Target, a DUF1871 domain-containing protein from Paenibacillus: MKFRAVSEQTKMNYMMWSIRREIIKENAYLNSLPYDPTPIMEIVKQLLDAWDPIGLLDMNALDDEYDGETRTLTIYITKHLLDLDAHNLNKEINKLFRTSFGEEYQDQDTSVEVAAAIVHTLRTNQILA

Starting minibinder, 65 residues: QSAEEAERLMTMIEMISEAFSGNPSARNRLEEIYRDFEEARGSGSEAKFRRIFHRLRQLLRRFLQ

The predicted pose of the binder on its target:
């Protein structure tokens, strides 16, 4: 009887497949909405990128470092349009960034300001009441 | 340990490089991440390794579509 270690190549292939499945599910959900969520995603992207709490955008020419977080937060917003406020959005932002970055992300007073800015901008654009 | 995590990240970088060898945008992005990985490897910081892993995962999300 023989034990086999899972190779790093096998782990990598599974991760790539898993990422593709995540993208498919996210797109299926977003495409199922009775409205175009792009304005929400653009608002979230702009404000998360400007916030740049990890400093990722200082280091390169590409501006996609927070796009995964942007999509996740956009989906959260679409599911909470009736009760979204700066407090519940701030909690989600902190949870999301702790999940993505672990100890490199520490809860910041600036996340409250980002959440408030997102809610304000969504209201100004008549996406929220 | 730190050395094991660095080896895992190097393997991931090599596999992505092979998978996207025909894509200049992906290759350029990976090269930027690799330079930051070398700096992180010098420090041995788990936080910096997690940052590198996150960036590699975002590269995959961008170019696997």
């Amino acid at each position: 009887m023989k034990f086999r270690a899972v190779s790093e190549q096998t782990k990598m292939n599974y991760m790539m497949w898993s990422i593709r499945r995540e993208i498919i599910k996210e797109n299926a959900y977003l495409n199922s909405l009775p409205y175009d969520p792009t304005p929400i995603m653009e608002i979230v992207k702009q404000l998360l990128d400007a916030w740049d709490p990890i400093g990722l955008l200082d280091m390169n020419a590409l501006d996609d470092e927070y796009d995964g977080e942007t999509r996740t937060l956009t989906i959260y917003i679409t599911k909470h349009l009736l009760d979204l406020d700066a407090h519940n959005l701030n909690k989600e932002i902190n949870k999301l960034f702790r999940t993505s970055f672990g100890e490199e992300y520490q809860d910041q007073d600036t996340s409250v300001e980002v959440a408030a800015a997102i809610v304000h901008t969504l209201r100004t654009n008549q996406i929220l009441a | 340990q730190s050395a094991e995590e660095a080896e895992r990240l190097m393997t991931m970088i090599e596999m992505i490089s092979e998978a996207f060898s025909g894509n200049p945008s992906a290759r350029n992005r990976l090269e930027e991440i690799y330079r930051d990985f070398e700096e992180a490897r010098g420090s041995g910081s788990e936080a910096k390794f997690r940052r590198i892993f996150h960036r590699l995962r975002q590269l995959l999300r961008r170019f696997l579509q």

The site centres on a hydrophobic strip of target M12, M15, M16 and I19. Nearby lie the target's acidic pairs E22/E26 and D64/E65, and its aromatic F101. The binder meets them mainly with helices 1 and 3.

All structures and effects on binding here are computed, not measured. Each design modifies the parent, the best design so far. Residues belong to the binder unless marked as the target's.

## Design 1

What do R55->Y, Q58->H and L64->V do on helix 3?

Result: The design comes out behind in the prediction. Tyrosine gives up R55's salt bridge to target E65, and histidine loses a hydrogen bond to the backbone of target G68. The shorter valine no longer reaches target M16 or I19.

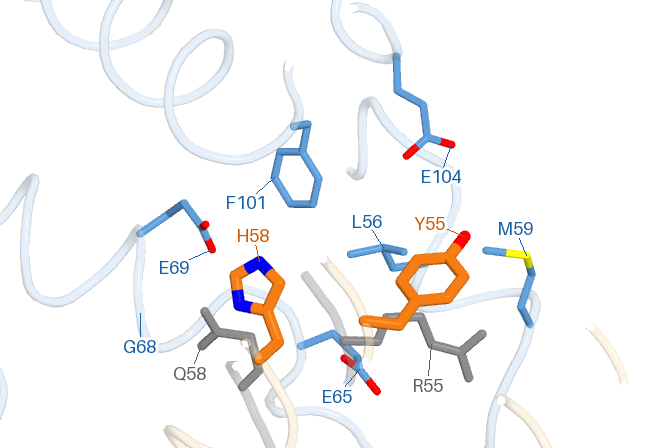
R55->Y and Q58->H near target L56, E65 and G68, with old side chains gray, new ones orange and target residues blue. Each close-up shows one of several predicted models, with close polar atoms joined by dashes; the text goes by what most predictions agree on, which may be fewer bonds.

## Design 2

How do R50->E and Q58->R fare on the same helix?

Result: The prediction puts this design ahead, and it becomes the parent. The binder shifts, and R58 lies against target F101, while position 50 loses that contact and its backbone hydrogen bonds. Arginine may suit the aromatic ring better from its new position.

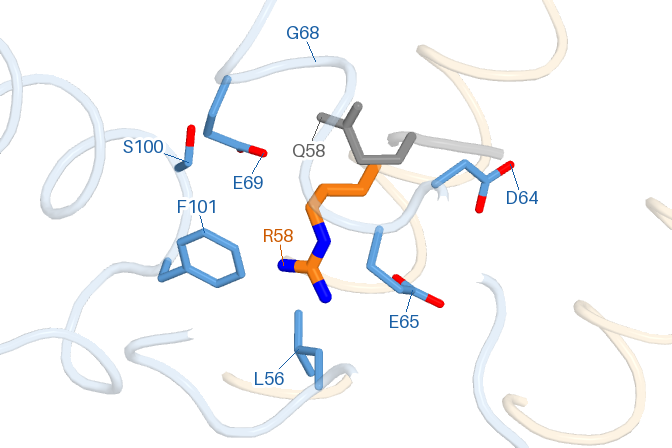
Q58->R near target G68, S100 and F101.

## Design 3

What follows from R8->E, R58->K and L60->M?

Result: This design falls behind in the prediction. In a shifted pose, K58 trades target F101 for a salt bridge to target E69. M60 reaches target M15 but leaves target M12 and M16. The new charge pair apparently cannot repay the lost packing.

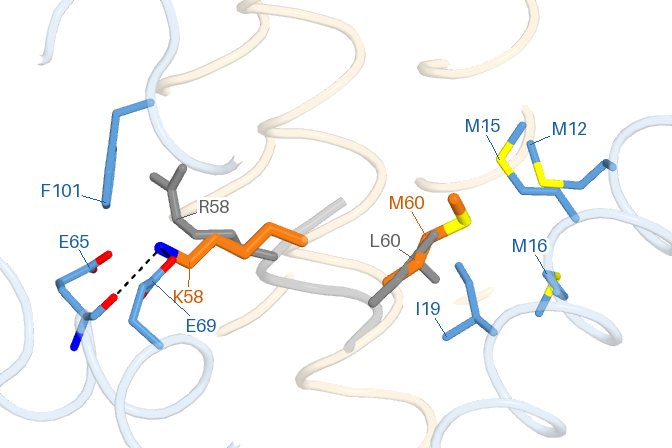
L60->M and R58->K near target M12, M16, E69 and F101.

## Design 4

What happens with S25->E, L30->I and H54->F?

Result: The design comes out ahead in the prediction, and all three replacements carry forward. Where histidine only grazed the surface, F54 settles against target S100, F101 and G102. That packing may help, though it is not tested alone. On helix 2, E25 sits near the like-charged target D64, and I30 makes no lasting contact.

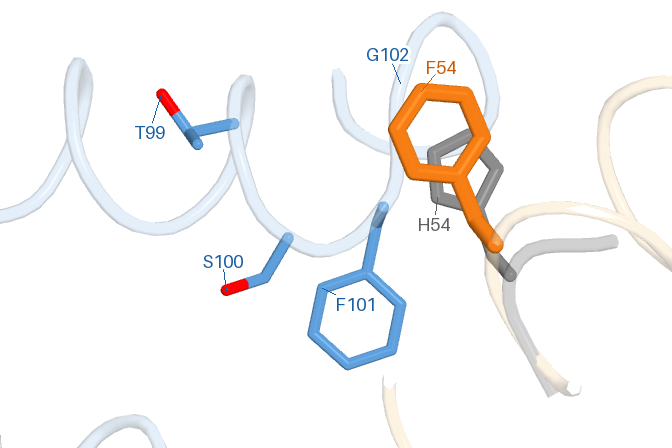
H54->F beside target S100, F101 and G102.

## Design 5

How does the parent respond to M15->Q, F20->R and D36->R?

Result: The prediction places the design behind. On helix 1, position 15 loses its packing against target Q9 and M12, and the binder shifts, with R20 meeting target L62. Polar glutamine may be a poor substitute beside the hydrophobic strip.

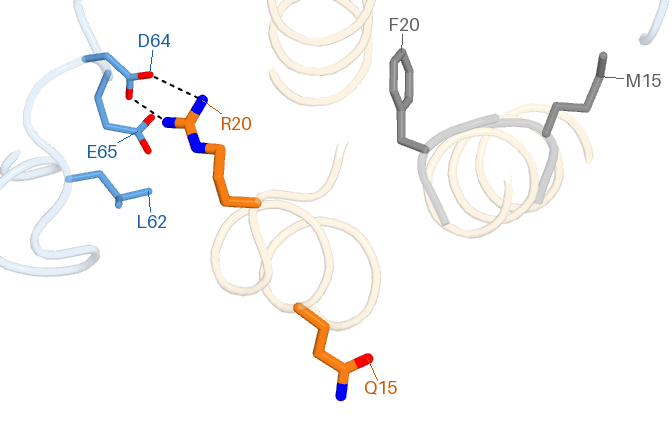
M15->Q and F20->R, with the old binder laid onto the new pose and target L62, D64 and E65 drawn.

## Design 6

What about M15->Q with L60->D and R61->Q?

Result: Far behind in the prediction, this design has no reliable binding pose. In the parent, L60 rests on target M12, M16 and I19, and R61 pairs with target E22 and E26. Putting charge on the strip while removing it beside the acids probably hurts.

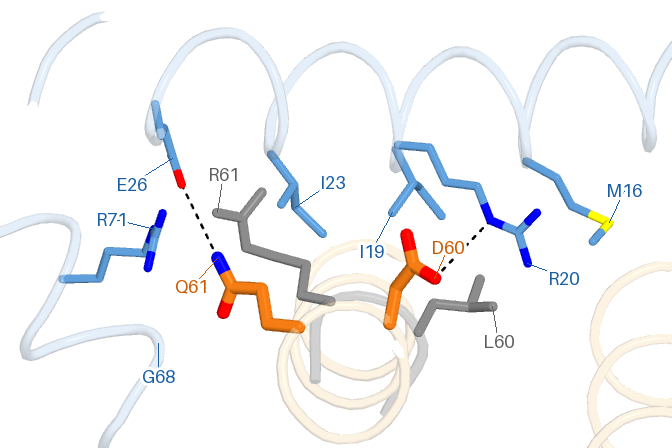
R61->Q and L60->D with target M16, I19 and E26.

## Design 7

Where do M12->Q, M15->R and F53->L lead?

Result: They leave the design far behind in the prediction, its placement uncertain. The parent's two methionines and F53 together cover target M12 and M15. Two polar side chains and a smaller one plausibly remove too much of that hydrophobic cover.

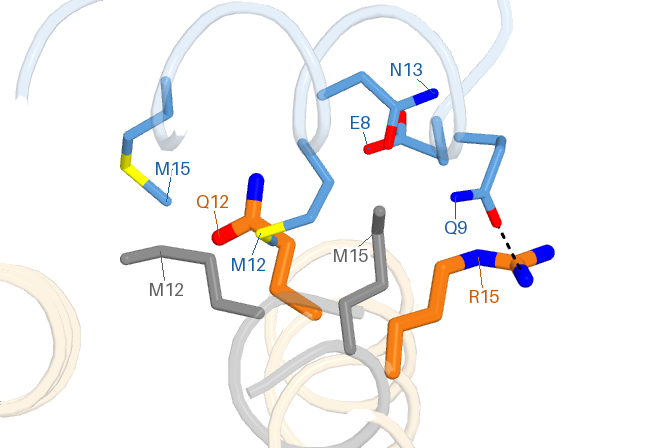
M15->R and M12->Q with target Q9, M12 and M15.

## Design 8

What is the effect of R29->A and L60->A?

Result: The design comes out far behind in the prediction. Helix 2 loses R29's salt bridges to target D64 and E65, while A60 reaches only target M16 on the strip. Either loss could explain the drop.

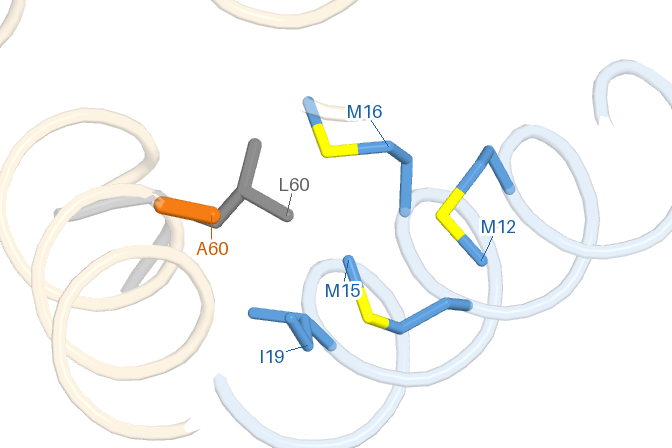
L60->A beside target M12, M16 and I19.

## Design 9

How do E4->D, M15->D and R61->E fare?

Result: In the prediction they land far behind, with no dependable pose. Aspartate puts charge where methionine lay against target M12, and glutamate would face the acidic target E22 and E26. Both seem likelier causes than position 4, which has no lasting contact in the parent.

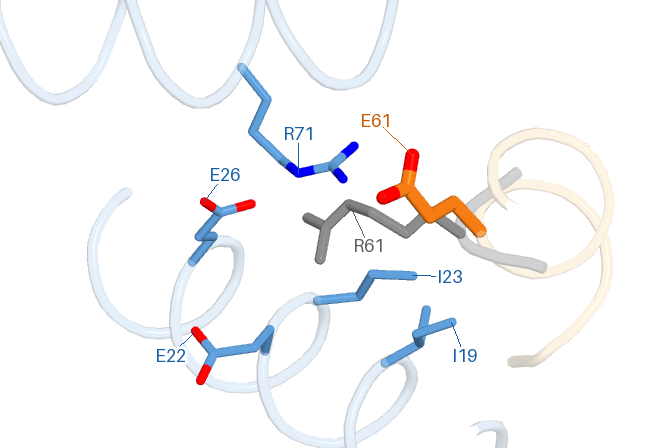
R61->E with target E22, E26 and R71.

## Design 10

What do M15->Q and D36->R do as a pair?

Result: The pair falls far behind in the prediction. Q15 only brushes target Q9 and M12, and nearby T11 loses its packing on target E8 and Q9. Position 36 stays off the interface, which points to the methionine's loss as the cause.

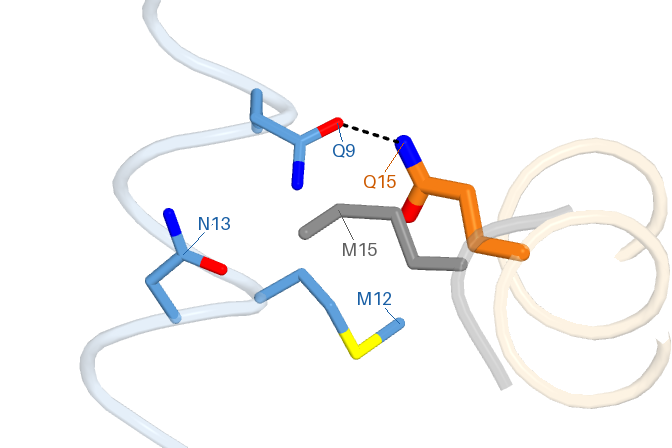
M15->Q beside target Q9, M12 and N13.

## Design 11

What comes of E50->D, F53->L and R57->H on helix 3?

Result: The prediction puts the design far behind. Positions 53 and 57 both let go of target M15, and R57's hydrogen bond to the backbone of target T99 disappears. H57 meets target I19 instead, but the shorter side chains seem to lack the needed reach.

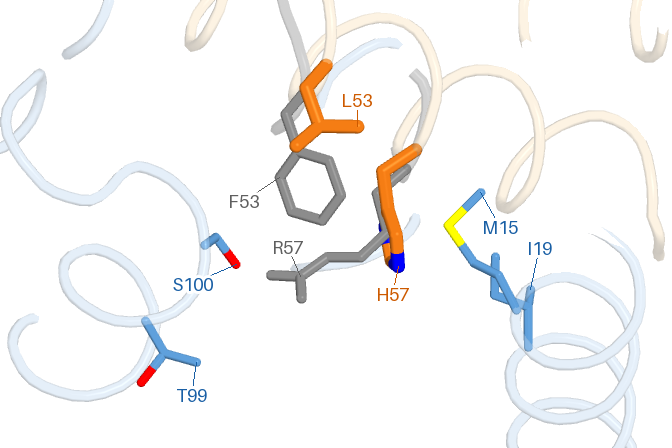
R57->H and F53->L near target M15, I19 and T99.

## Design 12

How does a design with F54->S and R61->K compare?

Result: It comes out far behind in the prediction. Lysine keeps the salt bridges to target E22 and E26, so suspicion falls on serine. It hydrogen-bonds to the backbone of target S100 but cannot reproduce a ring's packing against target F101.

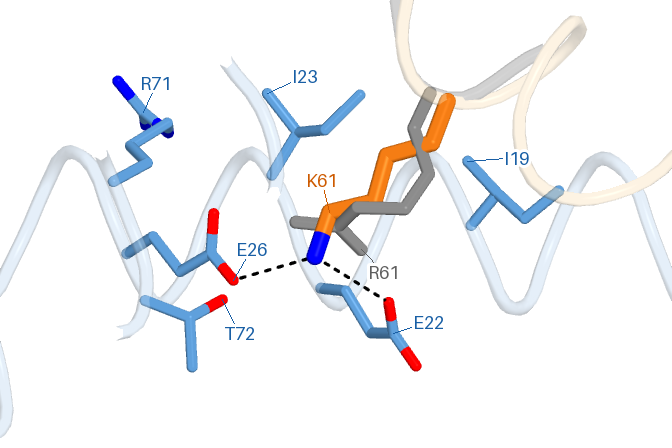
R61->K beside target I19, E22 and E26.

## Design 13

What happens with S2->N, R8->F and I16->A on helix 1?

Result: This design moves ahead in the prediction and becomes the parent. R8 packed only against target E8, whereas F8 also covers target K11, M12 and M15. The ring probably extends the hydrophobic interface enough to outweigh A16's fainter contact with target M12. N2 has no lasting contact.

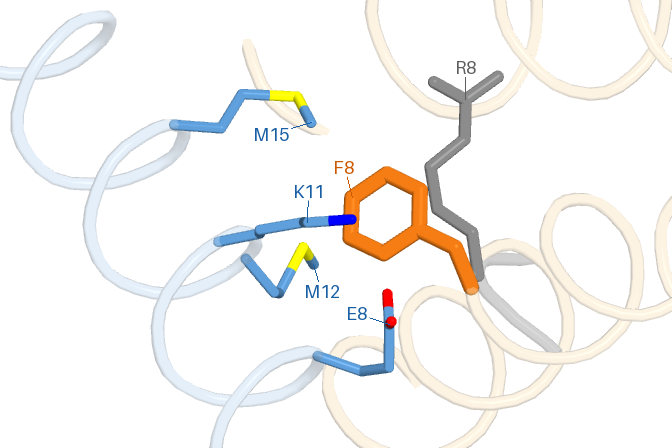
R8->F beside target E8, K11, M12 and M15.

## Design 14

Where do F53->L, F54->L and R57->E take the design?

Result: It drops far behind in the prediction. L53 hardly reaches target M15, L54 keeps only target F101, and E57 loses arginine's contacts with target M15 and T99. Thinner packing along helix 3 is a likely explanation.

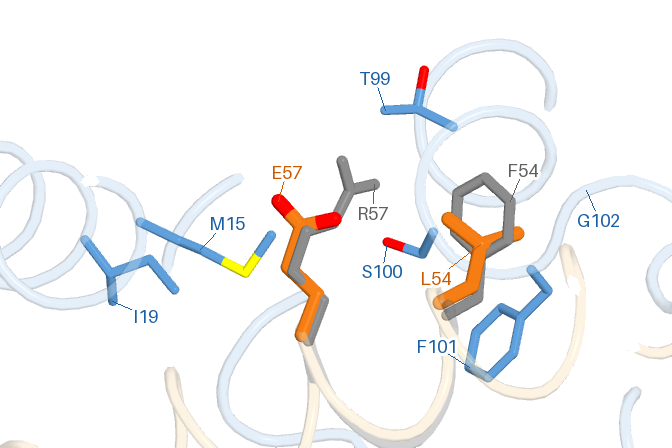
F54->L and R57->E near target M15, T99 and F101.

## Design 15

What about M15->Q alongside S17->N and N28->E?

Result: The prediction leaves this design far behind. Q15 still lies against target Q9 and M12, and the other replacements make no lasting contact. F8 loses target M15, and E14 its salt bridge to target R4, but the contacts only partly explain so large a drop.

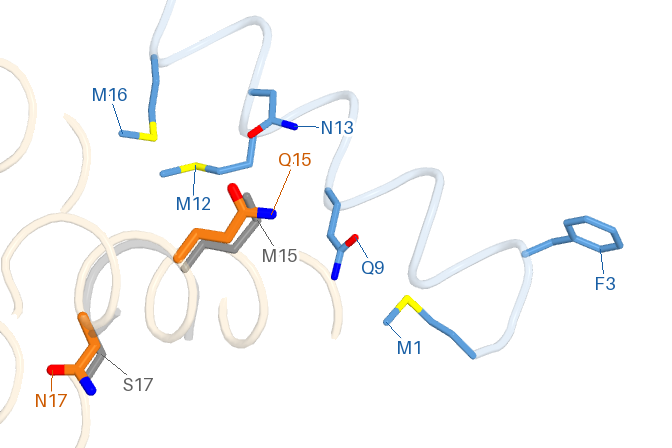
M15->Q and S17->N near target Q9, M12 and N13.

## Design 16

What do T11->S, E32->A and F54->Y change?

Result: The design comes out far behind in the prediction. S11 swaps packing on target E8 and Q9 for a hydrogen bond to the former and contact with target R4. Y54 loses target S100, and F8 slips off target M12 and M15. Threonine's missing methyl or tyrosine's added hydroxyl may disturb the fit.

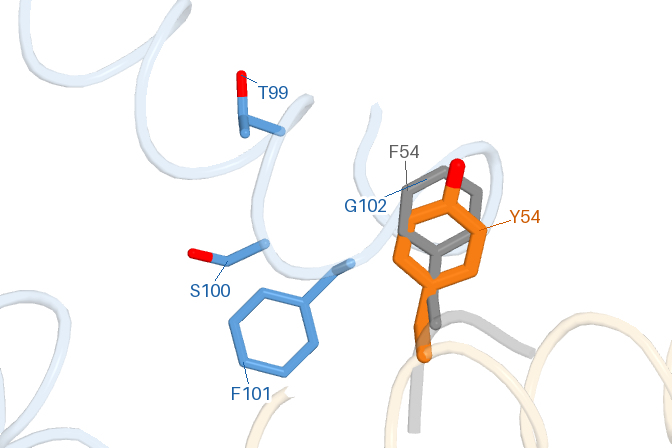
F54->Y beside target S100, F101 and G102.

## Design 17

How do S17->D, A19->L and F54->H fare?

Result: The design is about level in the prediction, and the parent stays. H54 keeps a ring against target F101 and G102 and hydrogen-bonds to the backbone of target S100. Helix 1 gains contacts with target R4, including a salt bridge from E18. Histidine may be adequate here, or those gains may mask a cost.

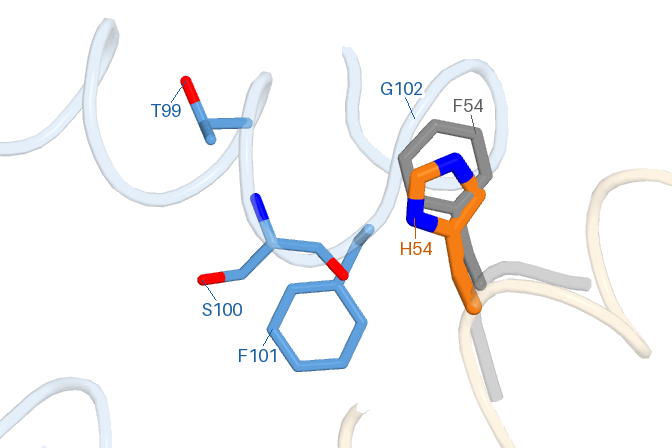
F54->H beside target S100, F101 and G102.

## What the target wants

Design 13 is the overall best, far ahead of the start in the prediction: QNAEEAEFLMTMIEMASEAFSGNPEARNRIEEIYRDFEEARGSGSEAKFERIFFRLRRLLRRFLQ

It carries S2->N, R8->F, I16->A, S25->E, L30->I, R50->E, H54->F and Q58->R.

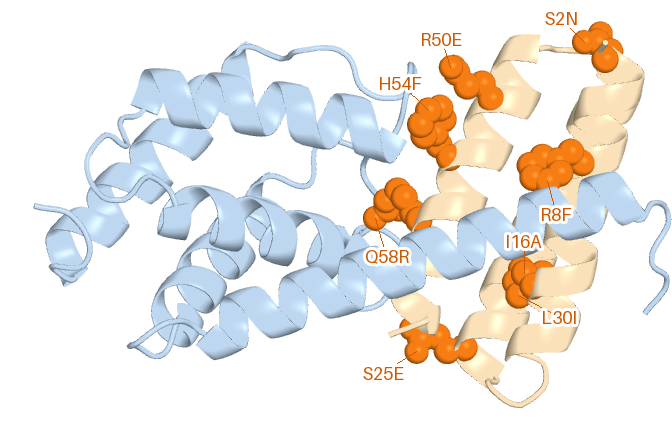
The final complex, with the target pale blue, the binder pale orange and side chains that differ from the start as orange spheres.

The predictions favor broad hydrophobic cover of the target's methionine-rich strip, supplied by F8, M12, M15, F53, L60 and L64, with T11 alongside. Around target T99 to G102, they favor long arginines at 57 and 58 and a ring at 54, either phenylalanine or possibly histidine. Positive side chains at 29 and 61 match the target's two acidic pairs.

They disfavor polar or charged replacements on the strip, especially at 15, as well as shortening 53, 57 or 60 and removing the positive charges that face the acids. Because every design combines replacements, these preferences for single positions remain inferences.